The target is a putative cytochrome c' from Nitrincola. The binding site is a mostly helical surface rich in charged and polar side chains, and the binder is an antibody Fv.

Target sequence: MKKVALTCLTASLLFGSGMALADAAASVEYRQSVFKVVKWHMDSLGAMARGDVEFNADAAVHHARQVNAMSYMAQEGFGEGTLGGDAKPEIWSNWDQFAGGMERFQEVSGALVVAAEEGSLQALRPAVGQMGQTCRTCHDNFRN

Starting binder: VH: EVQLVESGGGLVQPGGSLRLSCAASGYTFTKYDIHWVRQAPGKGLEWIGGIDTISGLTIFSPKFKGRFTISADTSKNTAYLQMNSLRAEDTAVYYCARDGSGSAFGYWGQGTLVTVSS VL: DIQMTQSPSSLSASVGDRVTITCRASSSVTNLPVHWYQQKPGKAPKLLIYSTDELQSGVPSRFSGSRSGTDFTLTISSLQPEDFATYYCQQDYNEPTFGQGTKVEIK

In silico complex, binder last:
Amino acid sequence: MKKVALTCLTASLLFGSGMALADAAASVEYRQSVFKVVKWHMDSLGAMARGDVEFNADAAVHHARQVNAMSYMAQEGFGEGTLGGDAKPEIWSNWDQFAGGMERFQEVSGALVVAAEEGSLQALRPAVGQMGQTCRTCHDNFRN
Amino acid sequence: EVQLVESGGGLVQPGGSLRLSCAASGYTFTKYDIHWVRQAPGKGLEWIGGIDTISGLTIFSPKFKGRFTISADTSKNTAYLQMNSLRAEDTAVYYCARDGSGSAFGYWGQGTLVTVSS
Amino acid sequence: DIQMTQSPSSLSASVGDRVTITCRASSSVTNLPVHWYQQKPGKAPKLLIYSTDELQSGVPSRFSGSRSGTDFTLTISSLQPEDFATYYCQQDYNEPTFGQGTKVEIK
Repeated sequence: MKKVALTCLTASLLFGSGMALADAAASVEYRQSVFKVVKWHMDSLGAMARGDVEFNADAAVHHARQVNAMSYMAQEGFGEGTLGGDAKPEIWSNWDQFAGGMERFQEVSGALVVAAEEGSLQALRPAVGQMGQTCRTCHDNFRN
Repeated sequence: EVQLVESGGGLVQPGGSLRLSCAASGYTFTKYDIHWVRQAPGKGLEWIGGIDTISGLTIFSPKFKGRFTISADTSKNTAYLQMNSLRAEDTAVYYCARDGSGSAFGYWGQGTLVTVSS
Repeated sequence: DIQMTQSPSSLSASVGDRVTITCRASSSVTNLPVHWYQQKPGKAPKLLIYSTDELQSGVPSRFSGSRSGTDFTLTISSLQPEDFATYYCQQDYNEPTFGQGTKVEIK
């Protein structure tokens, strides 16, 4: 029993337990990294929109494009069974609402790129405001 | 032409419930959020909350969290405000409004009157 | 949350006068987006100015918005009879909050 059962049991334990924990932790690290990149670029856009730093049209376009790129990557980090970090379990129990929020994020960040490409602070400010609202709505529902 | 039309207002007793509707037309319903704003007689404007019409996610002024809920039916292009445990101070005209670029409320309905009285 | 304190609460002015309405933000954030609305009796509010100084389409050019620090100003350069209304500011940095309103009466 011990010799044969230990071999089978050890293989099962190493295979199942180690894989499940590593997958969840990797997903948490991935999505946290995506949102750190988003925060970096949104902080720069926000500072320009508030007048805390001088408006730079080329920089605004660069930052907006990075936020939009991240908006298409974020959902991949929320696979089933990846609860962790500040994420609420409601992400997975209300998956259709969460996915709809990601769709809104993609749409609004796309509009942010268009606004930044106009090259004026006048066009940028309302688009940054809309992004802020989109972020707050998702965070209020899905983040601790 | 963008139009928002509220309905469902009326007289209700304290402690009662009422559901308001905001029927939207003239645009793609899921492209914009819907918000509810109220105005008590002789008073100013007060934001209640809003809904993301893609996701169904809502946000609320802290004053209204728990008593009021907002929902939407994309098949009917309609948002709803469900009001429970109504009190006399909830007597107001209730407006729905659509945001747009910049989150300004560029389009408003005509309002519907809710009177809470015993 | 950010409170908007609007002044004056009411004013009377003649046709042709320059009218100024001020909202003061409670936050140290000095460049927050502020919108201005006009509301006539029995009607819904109408957006006049968005993002502090942007004129909404179809709004007469006599309306303008500006900012100085935490003070936001709506100006009507030459008051007209149809400008009898109540005016509201609204901040949009976080959850929307409105000023208490300014009633403009034309004599």

All structures and outcomes here are computed rather than measured, by predicting each complex and assessing its interface. Binder residues carry H: for the heavy chain or L: for the light chain, and target residues have no prefix. Numbering is sequential along each chain. Each candidate is built on, and compared with, the best design so far, called the reference.

## Candidate 1

Problem: H:Ser55 rests against target Gly100, H:Ile59 meets Thr137, and L:Glu95 lies near the similarly charged Asp140. What does H:S55F/H:I59Q/L:E95D do?

Solution: Computed binding goes down sharply, and the starting design remains the reference. No reliable binding geometry emerges. Phenylalanine may be too bulky so near the target helix, but the three replacements cannot be separated.

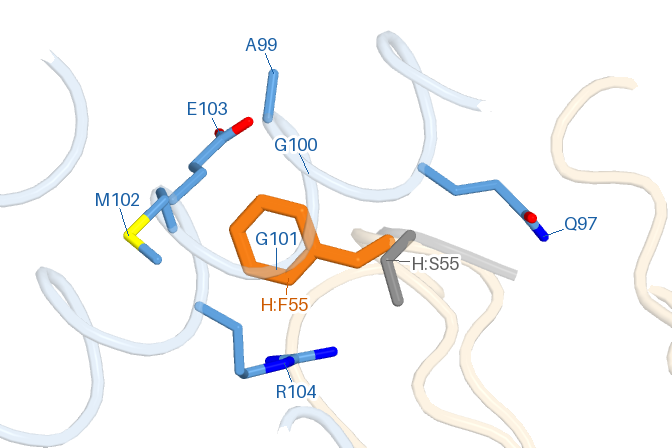
H:S55F is overlaid on the earlier pose near Gly100 and Arg104, with the old side chain gray, the new one orange and target residues blue. Each close-up shows one of several predicted models, with close polar atoms joined by dashes; the text follows the consensus of the predictions, so the two can differ.

## Candidate 2

Problem: In CDR-H2, H:Ile54 lies against Gly100, Glu103 and Arg104. Does the isomer swap H:I54L matter?

Solution: It is predicted to stabilize the complex and is carried forward. Leucine still meets Glu103 and Arg104, but the Gly100 contact and H:Thr53's hydrogen bond to Arg104 disappear. These losses do not explain the gain; leucine's branching may simply fit better.

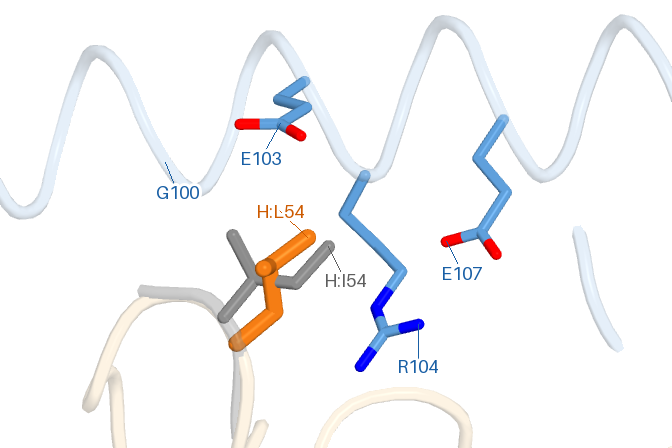
H:I54L is shown with Gly100, Glu103 and Arg104.

## Candidate 3

Problem: In CDR-L3, L:Asn94 only grazes Arg136. What happens with L:N94G?

Solution: Computed binding goes down, so the reference stays. Glycine also grazes Arg136, while hydrogen bonds from the L:Tyr93 backbone to Arg136 and from H:Asp99 to Gln130 are lost. Added flexibility may unsettle the loop in this sequence context.

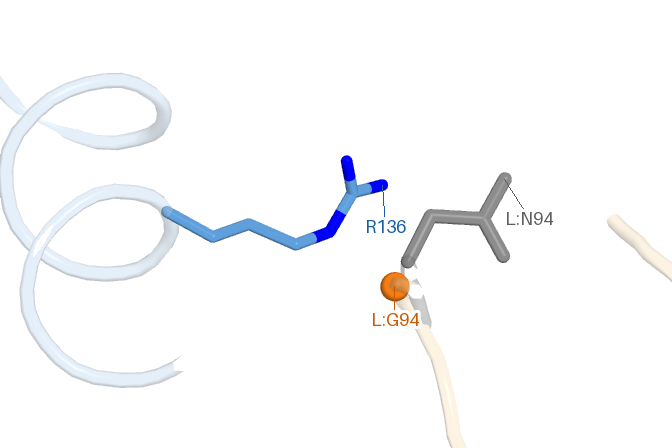
L:N94G appears beside Arg136.

## Candidate 4

Problem: In CDR-H1, H:Lys31 pairs with Glu107 and bonds to Arg104 through its backbone. H:Tyr32 brushes Arg104, while H:Asp33 makes a salt bridge with it and a hydrogen bond with Gln133. How does H:K31Y/H:Y32Q/H:D33K fare?

Solution: It is predicted to destabilize the complex greatly and is dropped. The binder cannot be placed with confidence. Lysine at H:33 plausibly repels Arg104, and losing the Glu107 pairing may contribute.

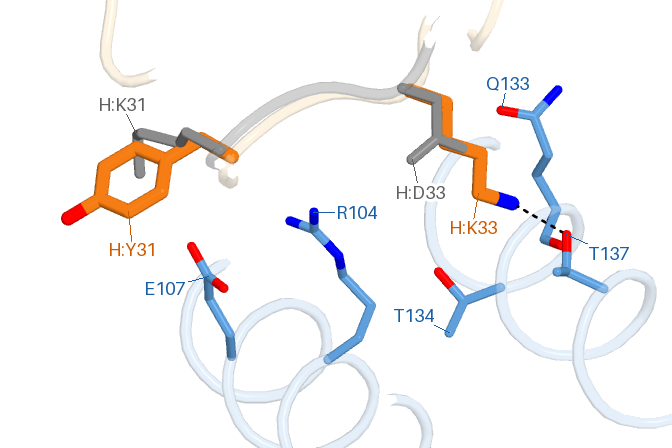
H:D33K and H:K31Y are drawn with Arg104, Glu107 and Gln133.

## Candidate 5

Problem: H:Asp52 forms a salt bridge with Arg104, H:Leu54 contacts Glu103 and Arg104, and L:Ser51 skims Arg125 and Pro126. What follows from H:D52N/H:L54P/L:S51P?

Solution: Computed binding goes far down, with no dependable pose, and the reference holds. Asparagine removes a charge facing Arg104, and the prolines may distort their loops.

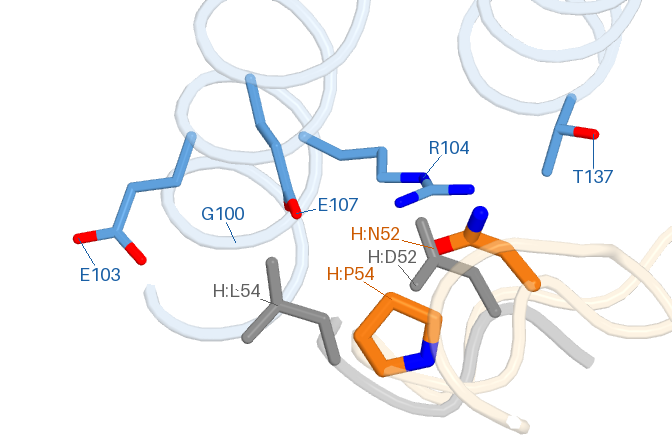
H:L54P and H:D52N appear near Glu103 and Arg104.

## Candidate 6

Problem: With H:Asp52 paired to Arg104, H:Ser55 against Gly100 and L:Ser51 at the edge of Arg125 and Pro126, what does H:D52S/H:S55D/L:S51L bring?

Solution: The set is predicted to destabilize the complex severely and is discarded. Its placement is uncertain, but an acid at H:55 apparently cannot stand in for the one at H:52 in this combination.

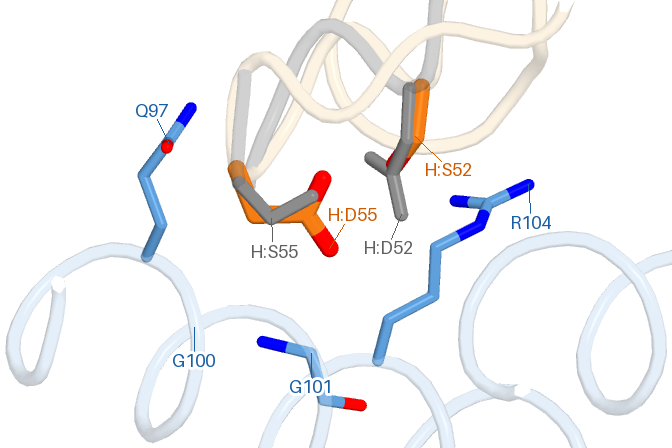
H:S55D and H:D52S are shown with Gly100 and Arg104.

## Candidate 7

Problem: H:Asp52, H:Leu54 and H:Ser55 together cover Gly100, Glu103 and Arg104. How does this patch respond to H:D52W/H:L54D/H:S55E?

Solution: Computed binding goes down steeply, leaving the reference unchanged. No trustworthy arrangement is found. Tryptophan cannot keep the salt bridge, and the new acids may be repelled by Glu103.

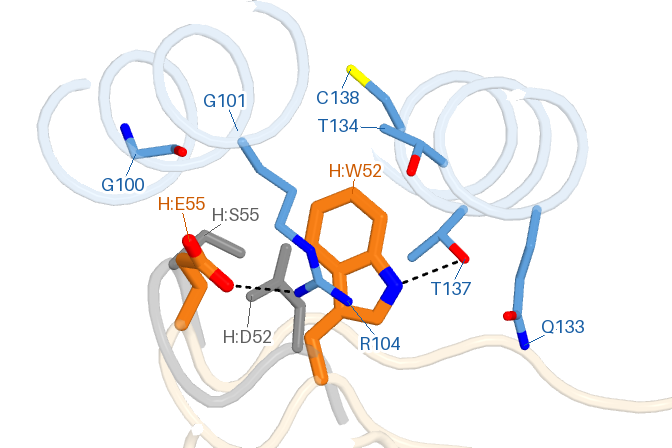
H:D52W and H:S55E are drawn near Gly100, Arg104 and Thr137.

## Candidate 8

Problem: H:Lys31 engages Arg104 and Glu107. H:Ser103, in CDR-H3, touches Gln133 and bonds to Gln130 through its backbone. L:Glu54, in CDR-L2, hydrogen-bonds to Gln122 and pairs with Arg125. What does H:K31R/H:S103D/L:E54F do?

Solution: Computed binding goes up, making this the reference. H:Arg31 keeps lysine's contacts, while H:Asp103 meets Gly129 and Gln133 and gains a salt bridge to Arg136. L:Phe54 lies against Leu121, Gln122 and Arg125, and L:Asn31 gains a hydrogen bond to target Asp52. The new charge pair and the aromatic contact could both help, but neither is tested alone.

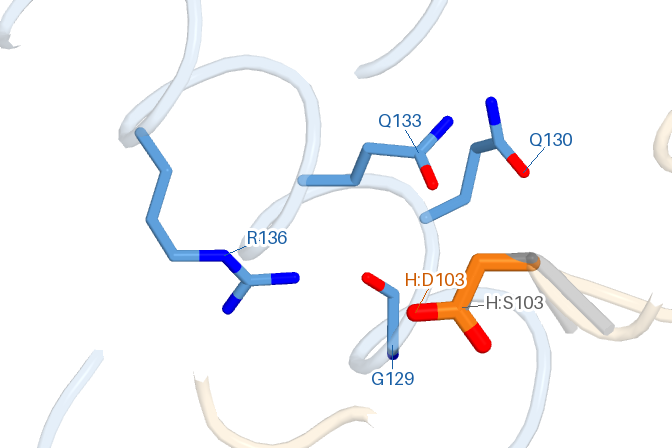
H:S103D is shown with Gly129, Gln130, Gln133 and Arg136.

## Candidate 9

Problem: H:Asp33 hydrogen-bonds to Gln133, H:Leu54 meets Glu103 and Arg104, and H:Leu57 nestles against Gln97, Asn141 and Phe142. What comes of H:D33T/H:L54G/H:L57Y?

Solution: It is predicted to destabilize the complex strongly and is not kept. Without a credible pose the cause is unclear, though glycine removes nonpolar surface and tyrosine may crowd its neighbours.

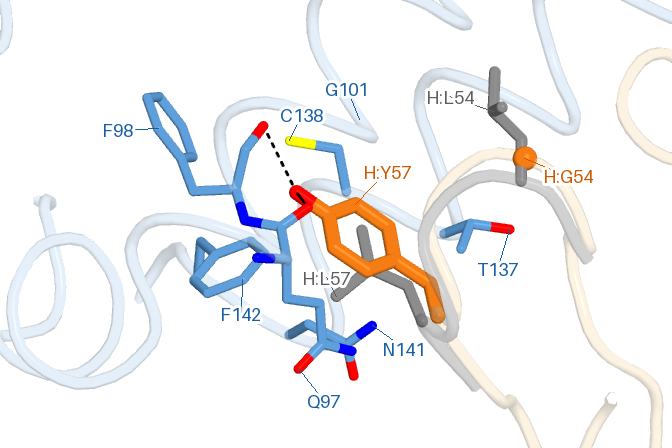
H:L57Y and H:L54G appear with Gln97, Asn141 and Phe142.

## Candidate 10

Problem: H:Ser55 sits against Gly100. What does H:S55N do by itself?

Solution: Computed binding goes down, and serine stays. Asparagine keeps that contact, hydrogen-bonds to the Gly100 backbone and reaches Gln97 through its own backbone. The added bonds do not account for the decline; room beside the helix may be limited.

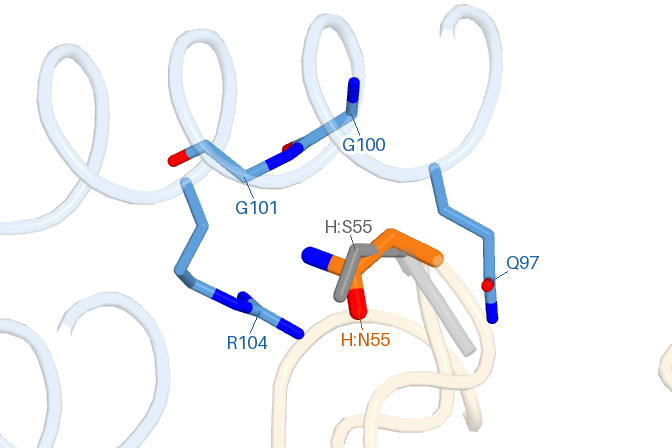
H:S55N is drawn beside Gln97 and Gly100.

## Candidate 11

Problem: H:Asp33 and H:Asp99 hydrogen-bond to Gln133 and Gln130 respectively, and H:Leu54 contacts Glu103 and Arg104. How does H:D33Q/H:L54R/H:D99R compare?

Solution: Computed binding goes far down, so it is set aside. H:Arg54 meets Arg104 and pairs with Glu107, but H:Gln33 only brushes Gln133 and Thr137. H:Arg99 lies against Gln133, close to Arg136. Lost hydrogen bonds and charge repulsion probably outweigh the new salt bridge.

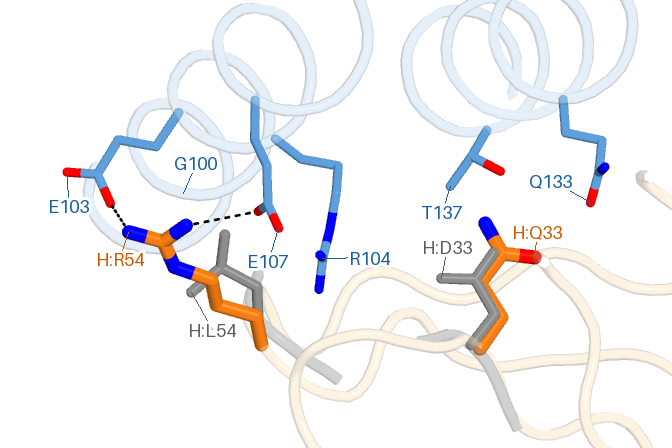
H:L54R and H:D33Q are shown with Arg104, Glu107 and Gln133.

## Candidate 12

Problem: L:Glu95 has no lasting target contact in the reference. What does the charge reversal L:E95K do?

Solution: Computed binding is about unchanged, and the reference stays. Lysine forms a salt bridge with Asp140, perhaps offset by the loss of L:Asn31's hydrogen bond to target Asp52.

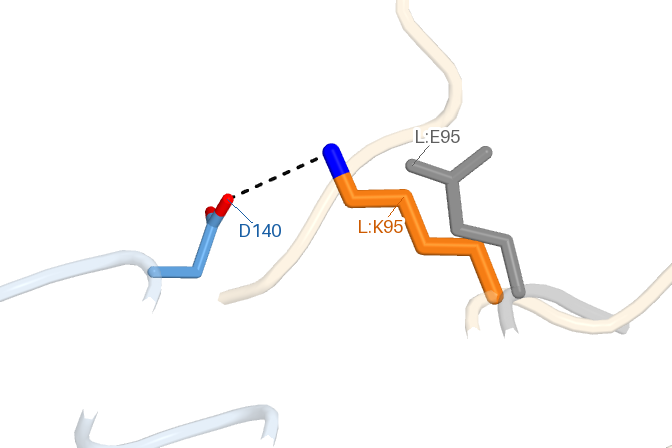
L:E95K appears beside Asp140.

## Candidate 13

Problem: In CDR-L1, L:Asn31 rests on Arg50 and hydrogen-bonds to target Asp52. Does L:N31E make a difference?

Solution: Predicted stability is much the same, and the replacement is not kept. Glutamate loses the hydrogen bond and only skims Arg50, while L:Phe54 gains contact with Pro126. The asparagine's contacts may contribute little.

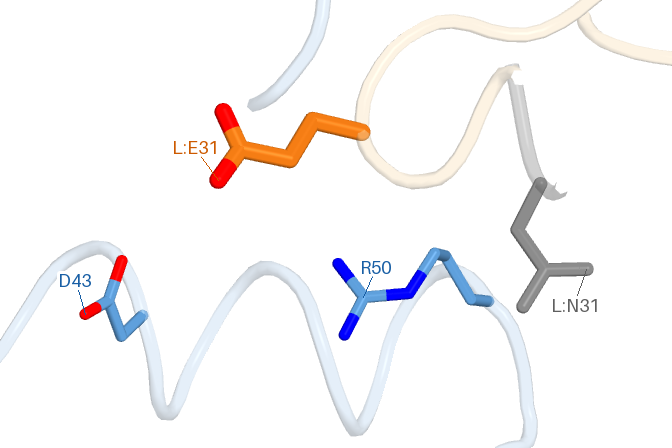
L:N31E is shown near Asp43 and Arg50, with the old binder overlaid on the new pose.

## Candidate 14

Problem: In CDR-L2, L:Ser51 now touches Arg125 and bonds to it through the backbone. What follows from L:S51M?

Solution: It is predicted to destabilize the complex greatly, so serine remains. Both Arg125 contacts persist, while H:Asp99 loses its hydrogen bond to Gln130. Methionine's bulk may shift the binder, though the contacts hardly explain so large an effect.

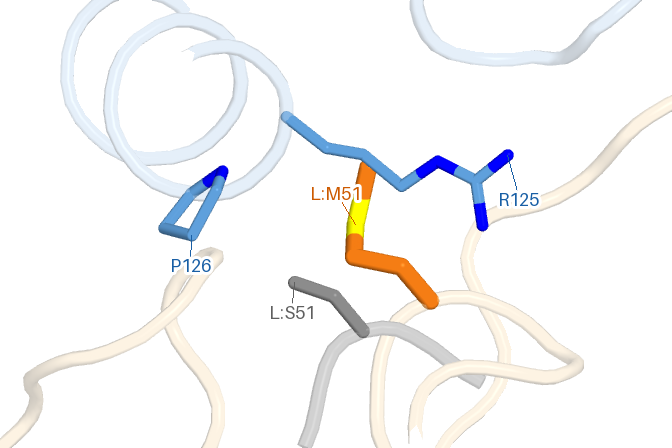
L:S51M is drawn with Arg125 and Pro126.

## Candidate 15

Problem: L:Tyr93 bonds to Arg136 through its backbone, L:Asn94 grazes that arginine, and L:Glu95 lacks a consistent partner. How does L:Y93S/L:N94G/L:E95K fare?

Solution: Computed binding goes up, and all three replacements are kept. The backbones of L:Ser93 and L:Gly94 both hydrogen-bond to Arg136, and L:Lys95 pairs with Asp140. H:Ile59 gains contact with Arg136 and L:Tyr50 bonds to Gln122, while L:Asn31 loses its bond to target Asp52. Alone, L:N94G hurts an earlier reference and L:E95K is neutral, so the replacements may cooperate to reshape the loop. L:Y93S is never tested separately.

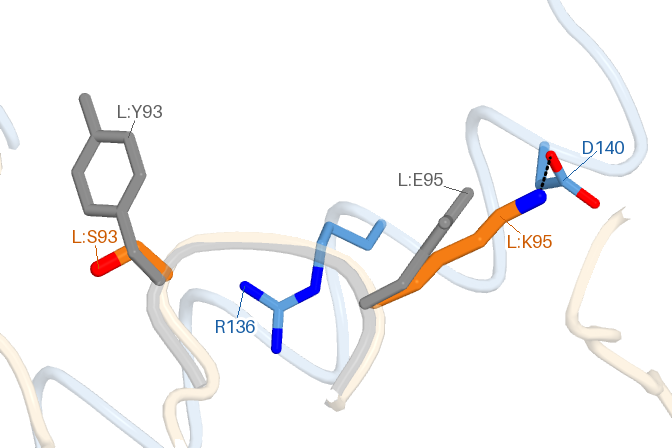
L:Y93S and L:E95K appear with Arg136 and Asp140.

## The resulting design

Candidate 15 is the best overall, with computed binding far above the start. It carries H:K31R/H:I54L/H:S103D and L:E54F/L:Y93S/L:N94G/L:E95K.

Final binder: VH: EVQLVESGGGLVQPGGSLRLSCAASGYTFTRYDIHWVRQAPGKGLEWIGGIDTLSGLTIFSPKFKGRFTISADTSKNTAYLQMNSLRAEDTAVYYCARDGSGDAFGYWGQGTLVTVSS VL: DIQMTQSPSSLSASVGDRVTITCRASSSVTNLPVHWYQQKPGKAPKLLIYSTDFLQSGVPSRFSGSRSGTDFTLTISSLQPEDFATYYCQQDSGKPTFGQGTKVEIK

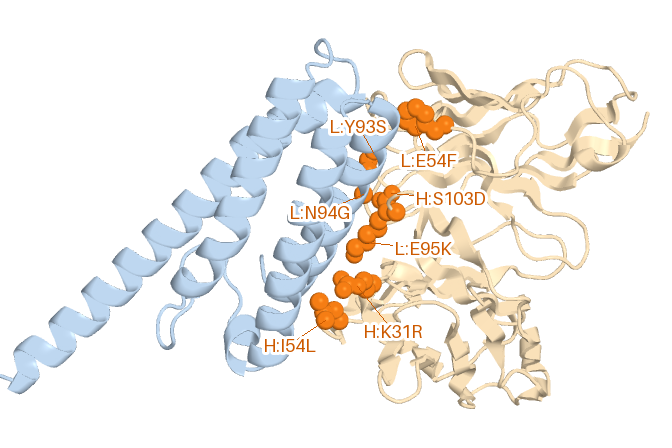
The whole final complex shows the target in pale blue and the binder in pale orange, with side chains that differ from the start as orange spheres.

## What the target wants

The predictions favor acids facing the target's arginines: H:Asp33 and H:Asp52 at Arg104, H:Asp103 at Arg136, and L:Asp53 at Arg125. H:Asp99 adds hydrogen bonds to Gln130 and Gln133. In CDR-L3, the favored combination has small residues at L:93 and L:94 offering their backbones to Arg136, with lysine at L:95 facing Asp140.

Nonpolar side chains complete the modelled interface, with leucines at H:54 and H:57, isoleucine at H:59 and phenylalanine at L:54.

The predictions argue against enlarging the serines at H:55 and L:51, or introducing glycine alone at L:94. Every candidate that replaces H:Asp33, H:Asp52 or H:Asp99 also fares far worse, though always alongside other replacements, so these acids are best retained.